The starting design was an 86-residue minibinder modelled against a cytochrome c family protein from Gemmatimonadaceae, possibly a single domain of it. It laid a β-sheet against the target and reached into a largely hydrophobic site with its C-terminal tail. All structures and binding effects described here were computed, and none was measured.

Target sequence: MRTTLALLLLVAAPLHAQHHHADTAFASMQARGKTAMGVDQYASSHRFDTLADGGRIALVSGRDDSAAVAAIRTHFRTIAAAFARGDFATPGFVHDGPVPGTRVMAEKRSAITYEARDLPRGGELRIRTGDPEARKAIAEFLAFQRREHRSGGRRDD

Starting design: MSSRFPFKIRIAEGEDRRTLFVRLGPYVYFPKFGPEEEEEIRRLYEKVKERAEAIASAPTLEEAIELLEKLLKGKNVEPLPYEMAI

Predicted starting complex, target first:
Amino acid sequence: MRTTLALLLLVAAPLHAQHHHADTAFASMQARGKTAMGVDQYASSHRFDTLADGGRIALVSGRDDSAAVAAIRTHFRTIAAAFARGDFATPGFVHDGPVPGTRVMAEKRSAITYEARDLPRGGELRIRTGDPEARKAIAEFLAFQRREHRSGGRRDD
Amino acid sequence: MSSRFPFKIRIAEGEDRRTLFVRLGPYVYFPKFGPEEEEEIRRLYEKVKERAEAIASAPTLEEAIELLEKLLKGKNVEPLPYEMAI
């Protein structure tokens, strides 16, 4: 029997006594409206840091918006689990093709750890490896992500 | 087709799971499926593909979103801003 795991568990953060999908949909619609008007609040908050033992991806919301923070944290937990399985379909979809480094990261997945952590107003994905080829692939992946997201990130961060 | 908004849909196959992705304008959608909903992934993909021209040609982004979300109803979908997706 094939086991189908949804790539994302929908976690509408239960941030108030309201307990209907209608309230979540309304908040999402307002967030979409603001984002659709070309707001770069999330892009300017991305960090893709290459580190000596792997890397770090961080995203913080520029707003005091608990729904956005919950979405960020859910996304990082989802991609941490997917990457640990060698599944890079999400970045492949987002960037319309194979993403540099992901083939080697998938092949070397037993030598890499991915940890999703909460940050104030956001989240991060910590990537660690002792394997030199995995480390190089992770650096290539992070460099590509920095270019695609037009975001900051430094080797020594 | 010439689209007013970025619009893309894919079924991606992992080693032991399949994932449906939809992008519309500044959003990406990851519809959720239970363990035995493999055929539903393909059916939803085909429904969205059948409506792709209407969605991509909608006069406003809000109308395109309404069309897409109507098709995705019942899959516990939360849109993620594209800028947040890794």

Binder residues K8, R10, F21 and R23 gathered around target F93, with K8 also hydrogen bonding to its backbone and forming a salt bridge with target D96. In the tail, Y82 lay on target V94, M84 on target L59 and I72, and the terminal I86 among target F48, I57 and I79. Mutated positions below always belong to the binder. Each variant was built on the best design so far, called the working design.

Variant 1 changed A to T at position 12 and I to Y at position 86. A12 had grazed target A89, while I86 had filled its hydrophobic site and made backbone hydrogen bonds to target H75, H95 and Q145. The variant was predicted to bind much worse, with no reliable placement on the target. Tyrosine may have been too bulky and polar for the site, although neither mutation was tested alone.

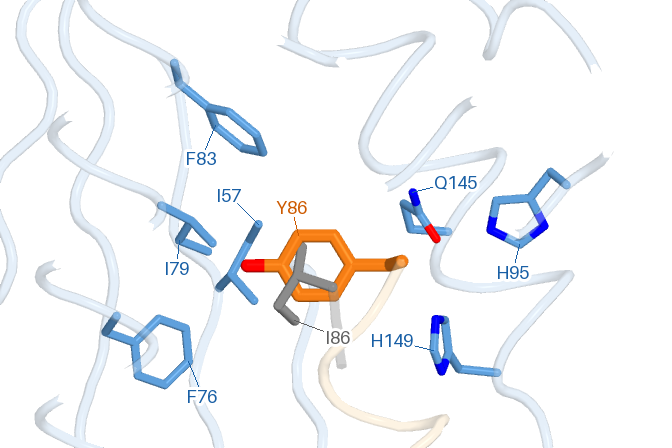
I to Y at position 86 near target I57, I79 and F83; close-ups show old side chains gray, new ones orange and target residues blue. These views use one predicted model apiece and draw its polar contacts as dashes; the discussion ignores those that don't recur across predictions.

Variant 2 changed K to R at position 8, Y to F at 29 and M to Q at 84. K8 had engaged target F93 and D96, Y29 had no steady contact, and M84 had rested on target L59 and I72. Predicted binding was much worse, and no dependable complex emerged. Arginine keeps lysine's charge but may have fitted its hydrogen bonds poorly; the three effects could not be separated.

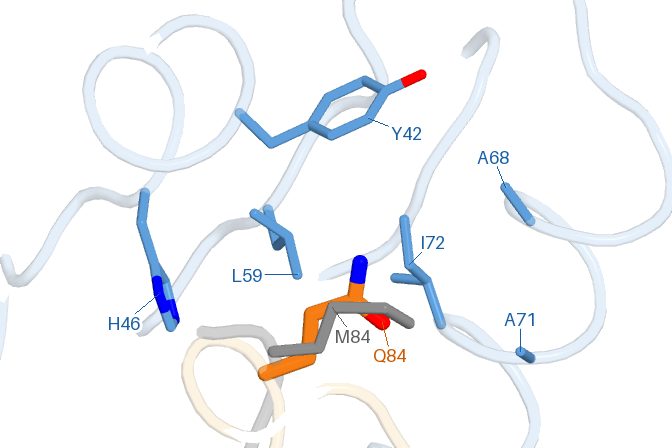
M to Q at position 84, with target H46, L59 and I72.

Variant 3 changed Y to F at position 27, Y to D at 29 and E to A at 69. Y27 had brushed target T35 and A36, Y29 lacked a steady partner, and E69 had formed a salt bridge with target R32. This variant was predicted to bind much worse and found no convincing orientation. The missing salt bridge could have mattered, as could aspartate's poor fit to β-strands. The starting design remained the working design.

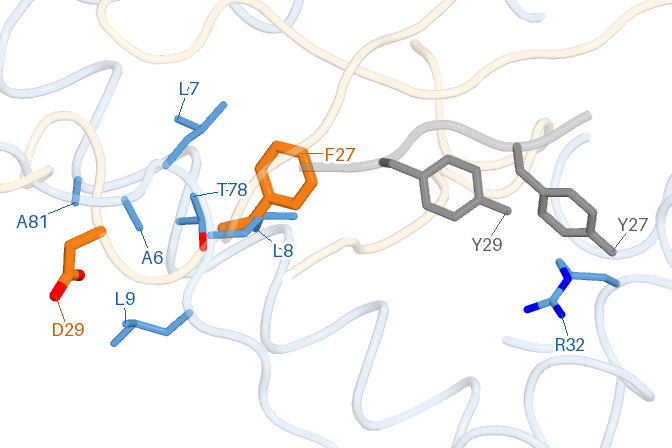
Y to F at position 27 and Y to D at 29, overlaid on the earlier pose near target L7, L8 and R32.

Variant 4 changed P to K at position 79, which had barely reached target R32, and M to Q at 84, which had contacted target L59 and I72. It was predicted to bind better and became the working design. Q84 kept both contacts and hydrogen bonded to target S44 and, through its backbone, to H46. K79 only grazed target A71. The binder shifted, bringing F30, K32 and E78 against target H75, T78 and T74, respectively. Glutamine may have suited a partly polar site, and removing proline may have relaxed its strand. Glutamine at 84 alone was thus unlikely to explain variant 2.

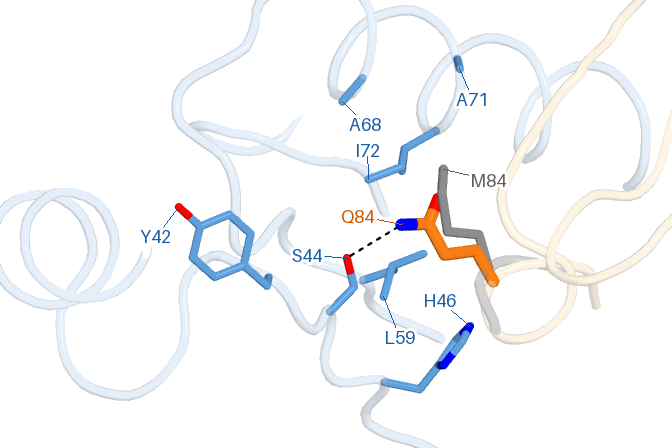
M to Q at position 84, with target S44, H46, L59 and I72.

Variant 5 changed Y to T at position 82 and A to S at 85. Y82 had covered target V94 and hydrogen bonded to its backbone; A85 had lightly touched target H75, V94 and H149. The pair was predicted to bind much worse, leaving the binding mode unresolved. Threonine was probably too short to replace tyrosine's ring and distant hydroxyl, though serine may have contributed.

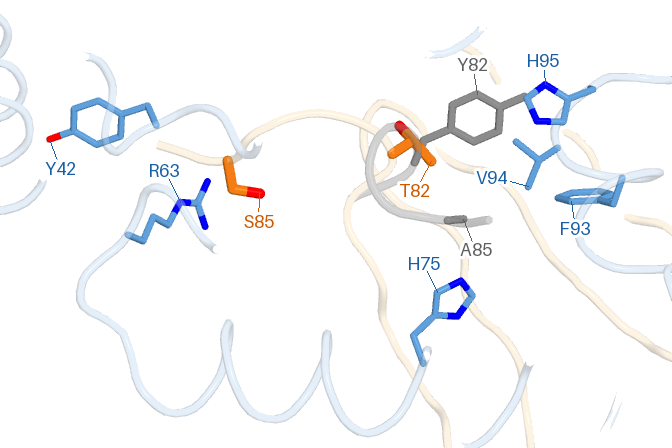
Y to T at position 82 and A to S at 85, overlaid on the earlier pose near target H75 and V94.

Variant 6 changed R to S at position 17, R to K at 23 and I to V at 86. R17 had lain against the like-charged target R85, R23 against target F93, and I86 against target H46, F48, I57, H75 and I79. The variant was predicted to bind worse. In a shifted pose, S17 hydrogen bonded to target D87 and K23 still met F93, but V86 no longer reached H46 or F48. Poorer filling by valine, one carbon smaller, may have outweighed relief of the charge repulsion.

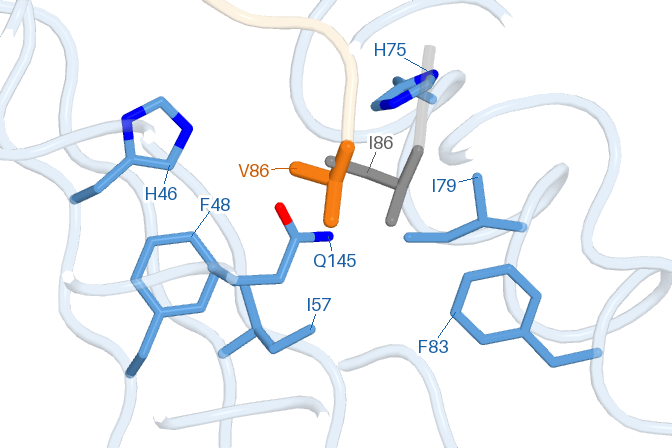
I to V at position 86, with target H46, F48, I57 and I79.

Variant 7 changed G to S at position 14, which had skimmed target D87, and F to I at 30, which had leaned on target H75 and T90. Predicted to bind better, it became the working design. S14 now packed against D87, whereas I30 barely met T90, and as the binder moved, Q84 lost target I72. Serine's added contact and isoleucine's preference for strands may have helped, but the contacts alone did not explain the gain.

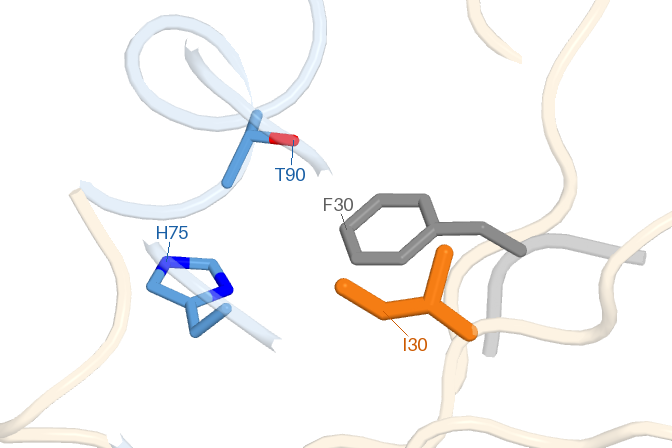
F to I at position 30, with target H75 and T90.

Variant 8 changed F to I at position 21, V to P at 22 and R to Y at 23. F21 had covered target A89, T90 and F93, V22 had no steady contact, and R23 had flanked F93. The result was predicted to bind much worse and could not be placed with confidence. Proline lacks the backbone NH used in strand pairing and may have distorted the sheet, so the neighbouring mutations could not be judged.

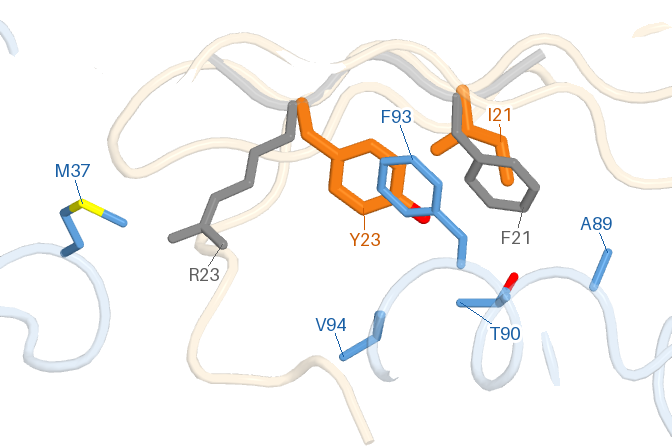
F to I at position 21 and R to Y at 23, overlaid on the earlier pose near target A89, T90 and F93.

Variant 9 changed L to N at position 61, K to G at 79 and I to Y at 86. Of the old residues, only I86 had held steady contacts, in the site around target F48, I57 and I79. Binding was predicted to be much worse, with no settled pose. The resemblance to variant 1 suggested that tyrosine fitted poorly, although asparagine in a helix and glycine in a strand could also have weakened the fold.

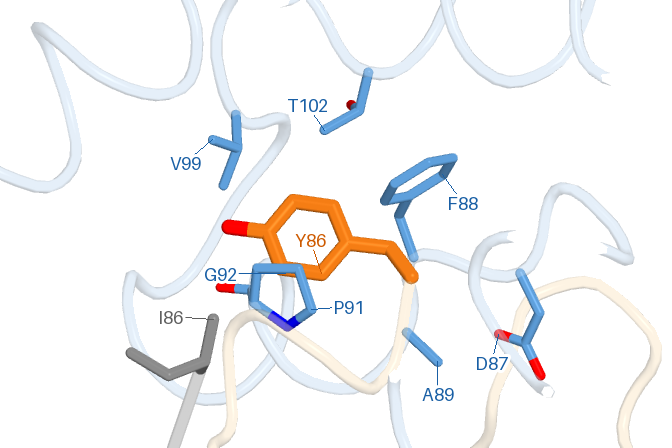
I to Y at position 86, overlaid on the earlier pose, with target F88, P91 and V99.

Variant 10 changed F to Q at position 21, E to V at 78 and A to M at 85. F21 had lain on the target's F93 patch, E78 had by then formed a hydrogen bond to target H75, and A85 had lightly touched target H75, T90, V94 and H149. It was predicted to bind much worse, and its position was uncertain. Lost hydrophobic cover, a lost hydrogen bond and crowding at 85 were all plausible causes.

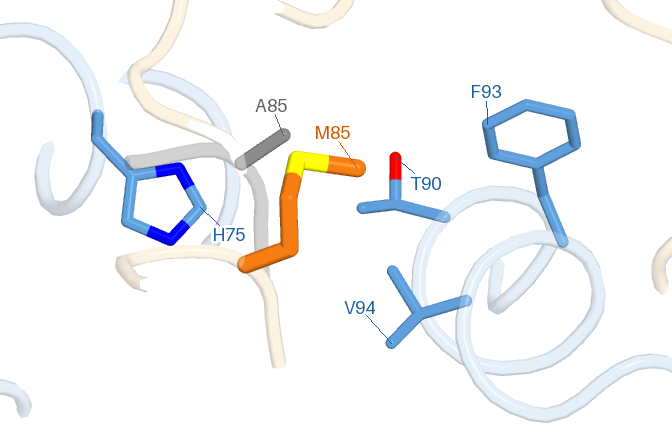
A to M at position 85, with target H75, T90, F93 and V94.

Variant 11 changed R to M at position 23, beside target F93, and A to Q at 85, which had grazed target V94 and its surroundings. These mutations gave a design predicted to bind much worse, without a credible complex. Methionine removed a positive charge that may have favored the aromatic ring, and glutamine may have needed more room than alanine had.

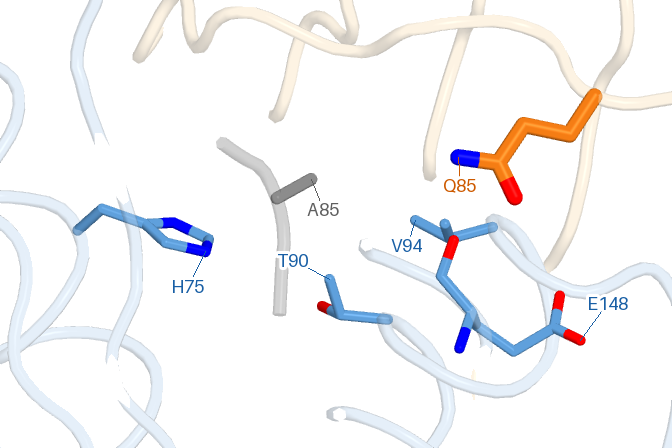
A to Q at position 85, overlaid on the earlier pose near target H75, T90 and V94.

Variant 12 changed I to A at position 65, E to R at 78 and A to V at 85. I65 had no steady target contact, E78 had bonded to target H75, and A85 had made only glancing contacts. The variant was predicted to bind much worse. In a shifted pose, R78 rested on target T78, V85 met target V94, and the Q84 backbone bonded to H75, while A65 stayed uninvolved. However, the hydrogen bonds from position 78 to H75 and from binder K32 to T78 disappeared, suggesting that the charge reversal had disrupted this polar cluster.

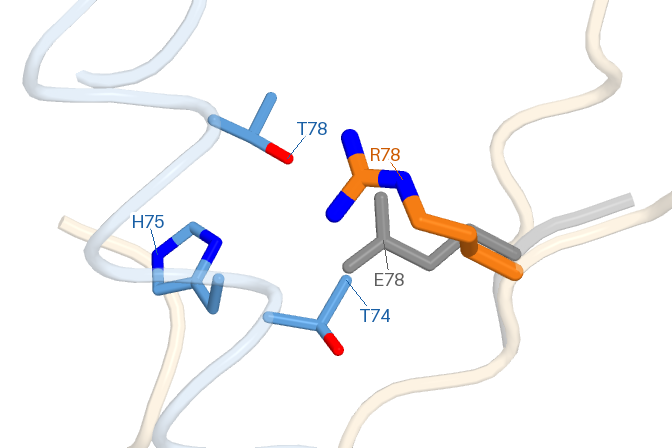
E to R at position 78 near target T74, H75 and T78, with the old binder overlaid on the new pose.

Variant 13 changed P to R at position 26, which had contacted target M37, and E to M at 78, the partner of target H75. Much worse binding was predicted, and no trustworthy pose was found. Like valine and arginine, methionine could not reproduce glutamate's hydrogen bonding, a possible common cause. Losing proline may also have loosened its loop. Variant 7 remained the working design.

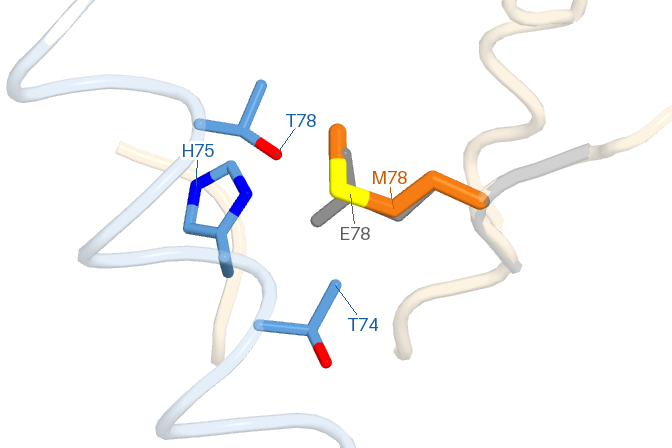
E to M at position 78, overlaid on the earlier pose near target T74, H75 and T78.

Variant 14 changed I to L at position 11, E to L at 15 and F to L at 21. I11 had no steady contact, E15 had formed a salt bridge with target R109, and F21 had covered target A89, T90 and F93. It was predicted to bind better and became the working design. L21 kept those contacts, L15 only brushed target R85 and R109, and L11 made no steady contact. A shift also packed binder K32 against target T78. Neither the aromatic ring nor the salt bridge appeared essential, and the gain may have come from closer seating.

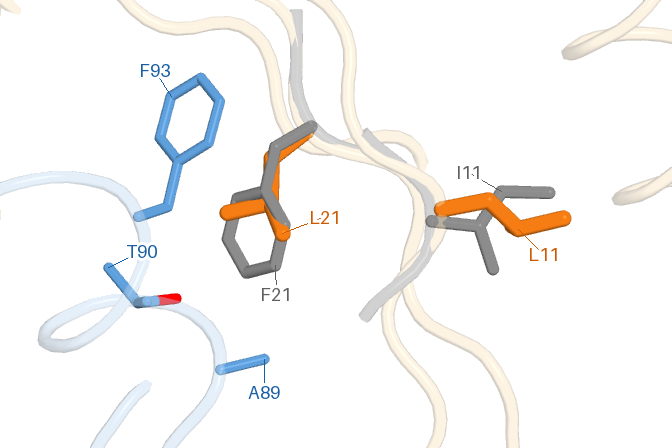
F to L at position 21 and I to L at 11, with target A89, T90 and F93 and the old binder overlaid on the new pose.

Variant 15 changed L to R at position 21, E to L at 62 and A to L at 85. L21 had lain on the target's F93 patch, E62 had no steady contact, and A85 had still only grazed its target neighbours. The design was predicted to bind much worse and had no reliable pose. A charge on the hydrophobic patch or extra bulk at 85 could have been responsible.

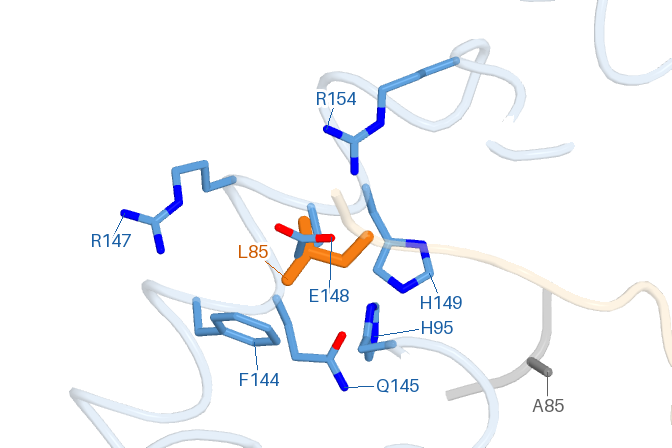
A to L at position 85, overlaid on the earlier pose, with target Q145, E148 and H149.

The best design overall was variant 14, which carried the mutations of variants 4, 7 and 14. It was predicted to bind much better than the starting design, with a confidently modelled interface.

Final design: MSSRFPFKIRLAESLDRRTLLVRLGPYVYIPKFGPEEEEEIRRLYEKVKERAEAIASAPTLEEAIELLEKLLKGKNVEKLPYEQAI

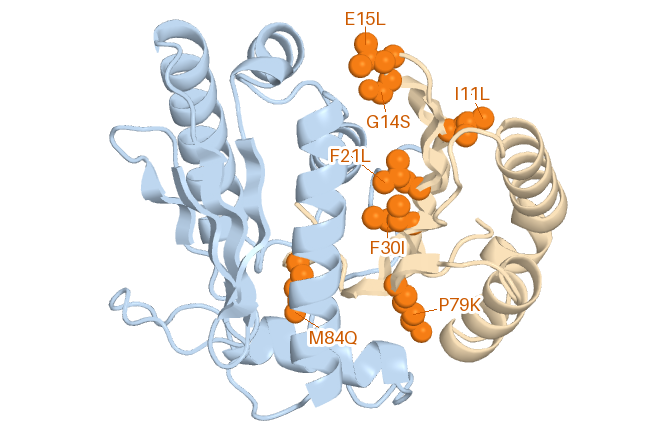
The final complex, with the target pale blue, the binder pale orange and side chains that differ from the start as orange spheres.

The predictions favored a binder that held three parts of this target, although every inference rested on mutations made in combination. Around target F93, they favored leucine or phenylalanine at 21, flanked by the long, positive K8, R10 and R23. Along the target helix bearing T74, H75 and T78, they favored hydrogen bonds from E78 and K32, with L80 packed alongside. In the tail, they favored Y82 on target V94, glutamine at 84 against target L59, a small alanine at 85, and isoleucine at 86 filling the site lined by target F48, I57, I79 and F83. Serine at 14, beside target D87, and isoleucine at 30 also came with better predicted binding.

The changes to avoid, on these predictions, were tyrosine or valine at 86, anything larger than alanine at 85, polar or charged residues at 21, replacement of E78, R23 or Y82, and proline within the strand facing target F93.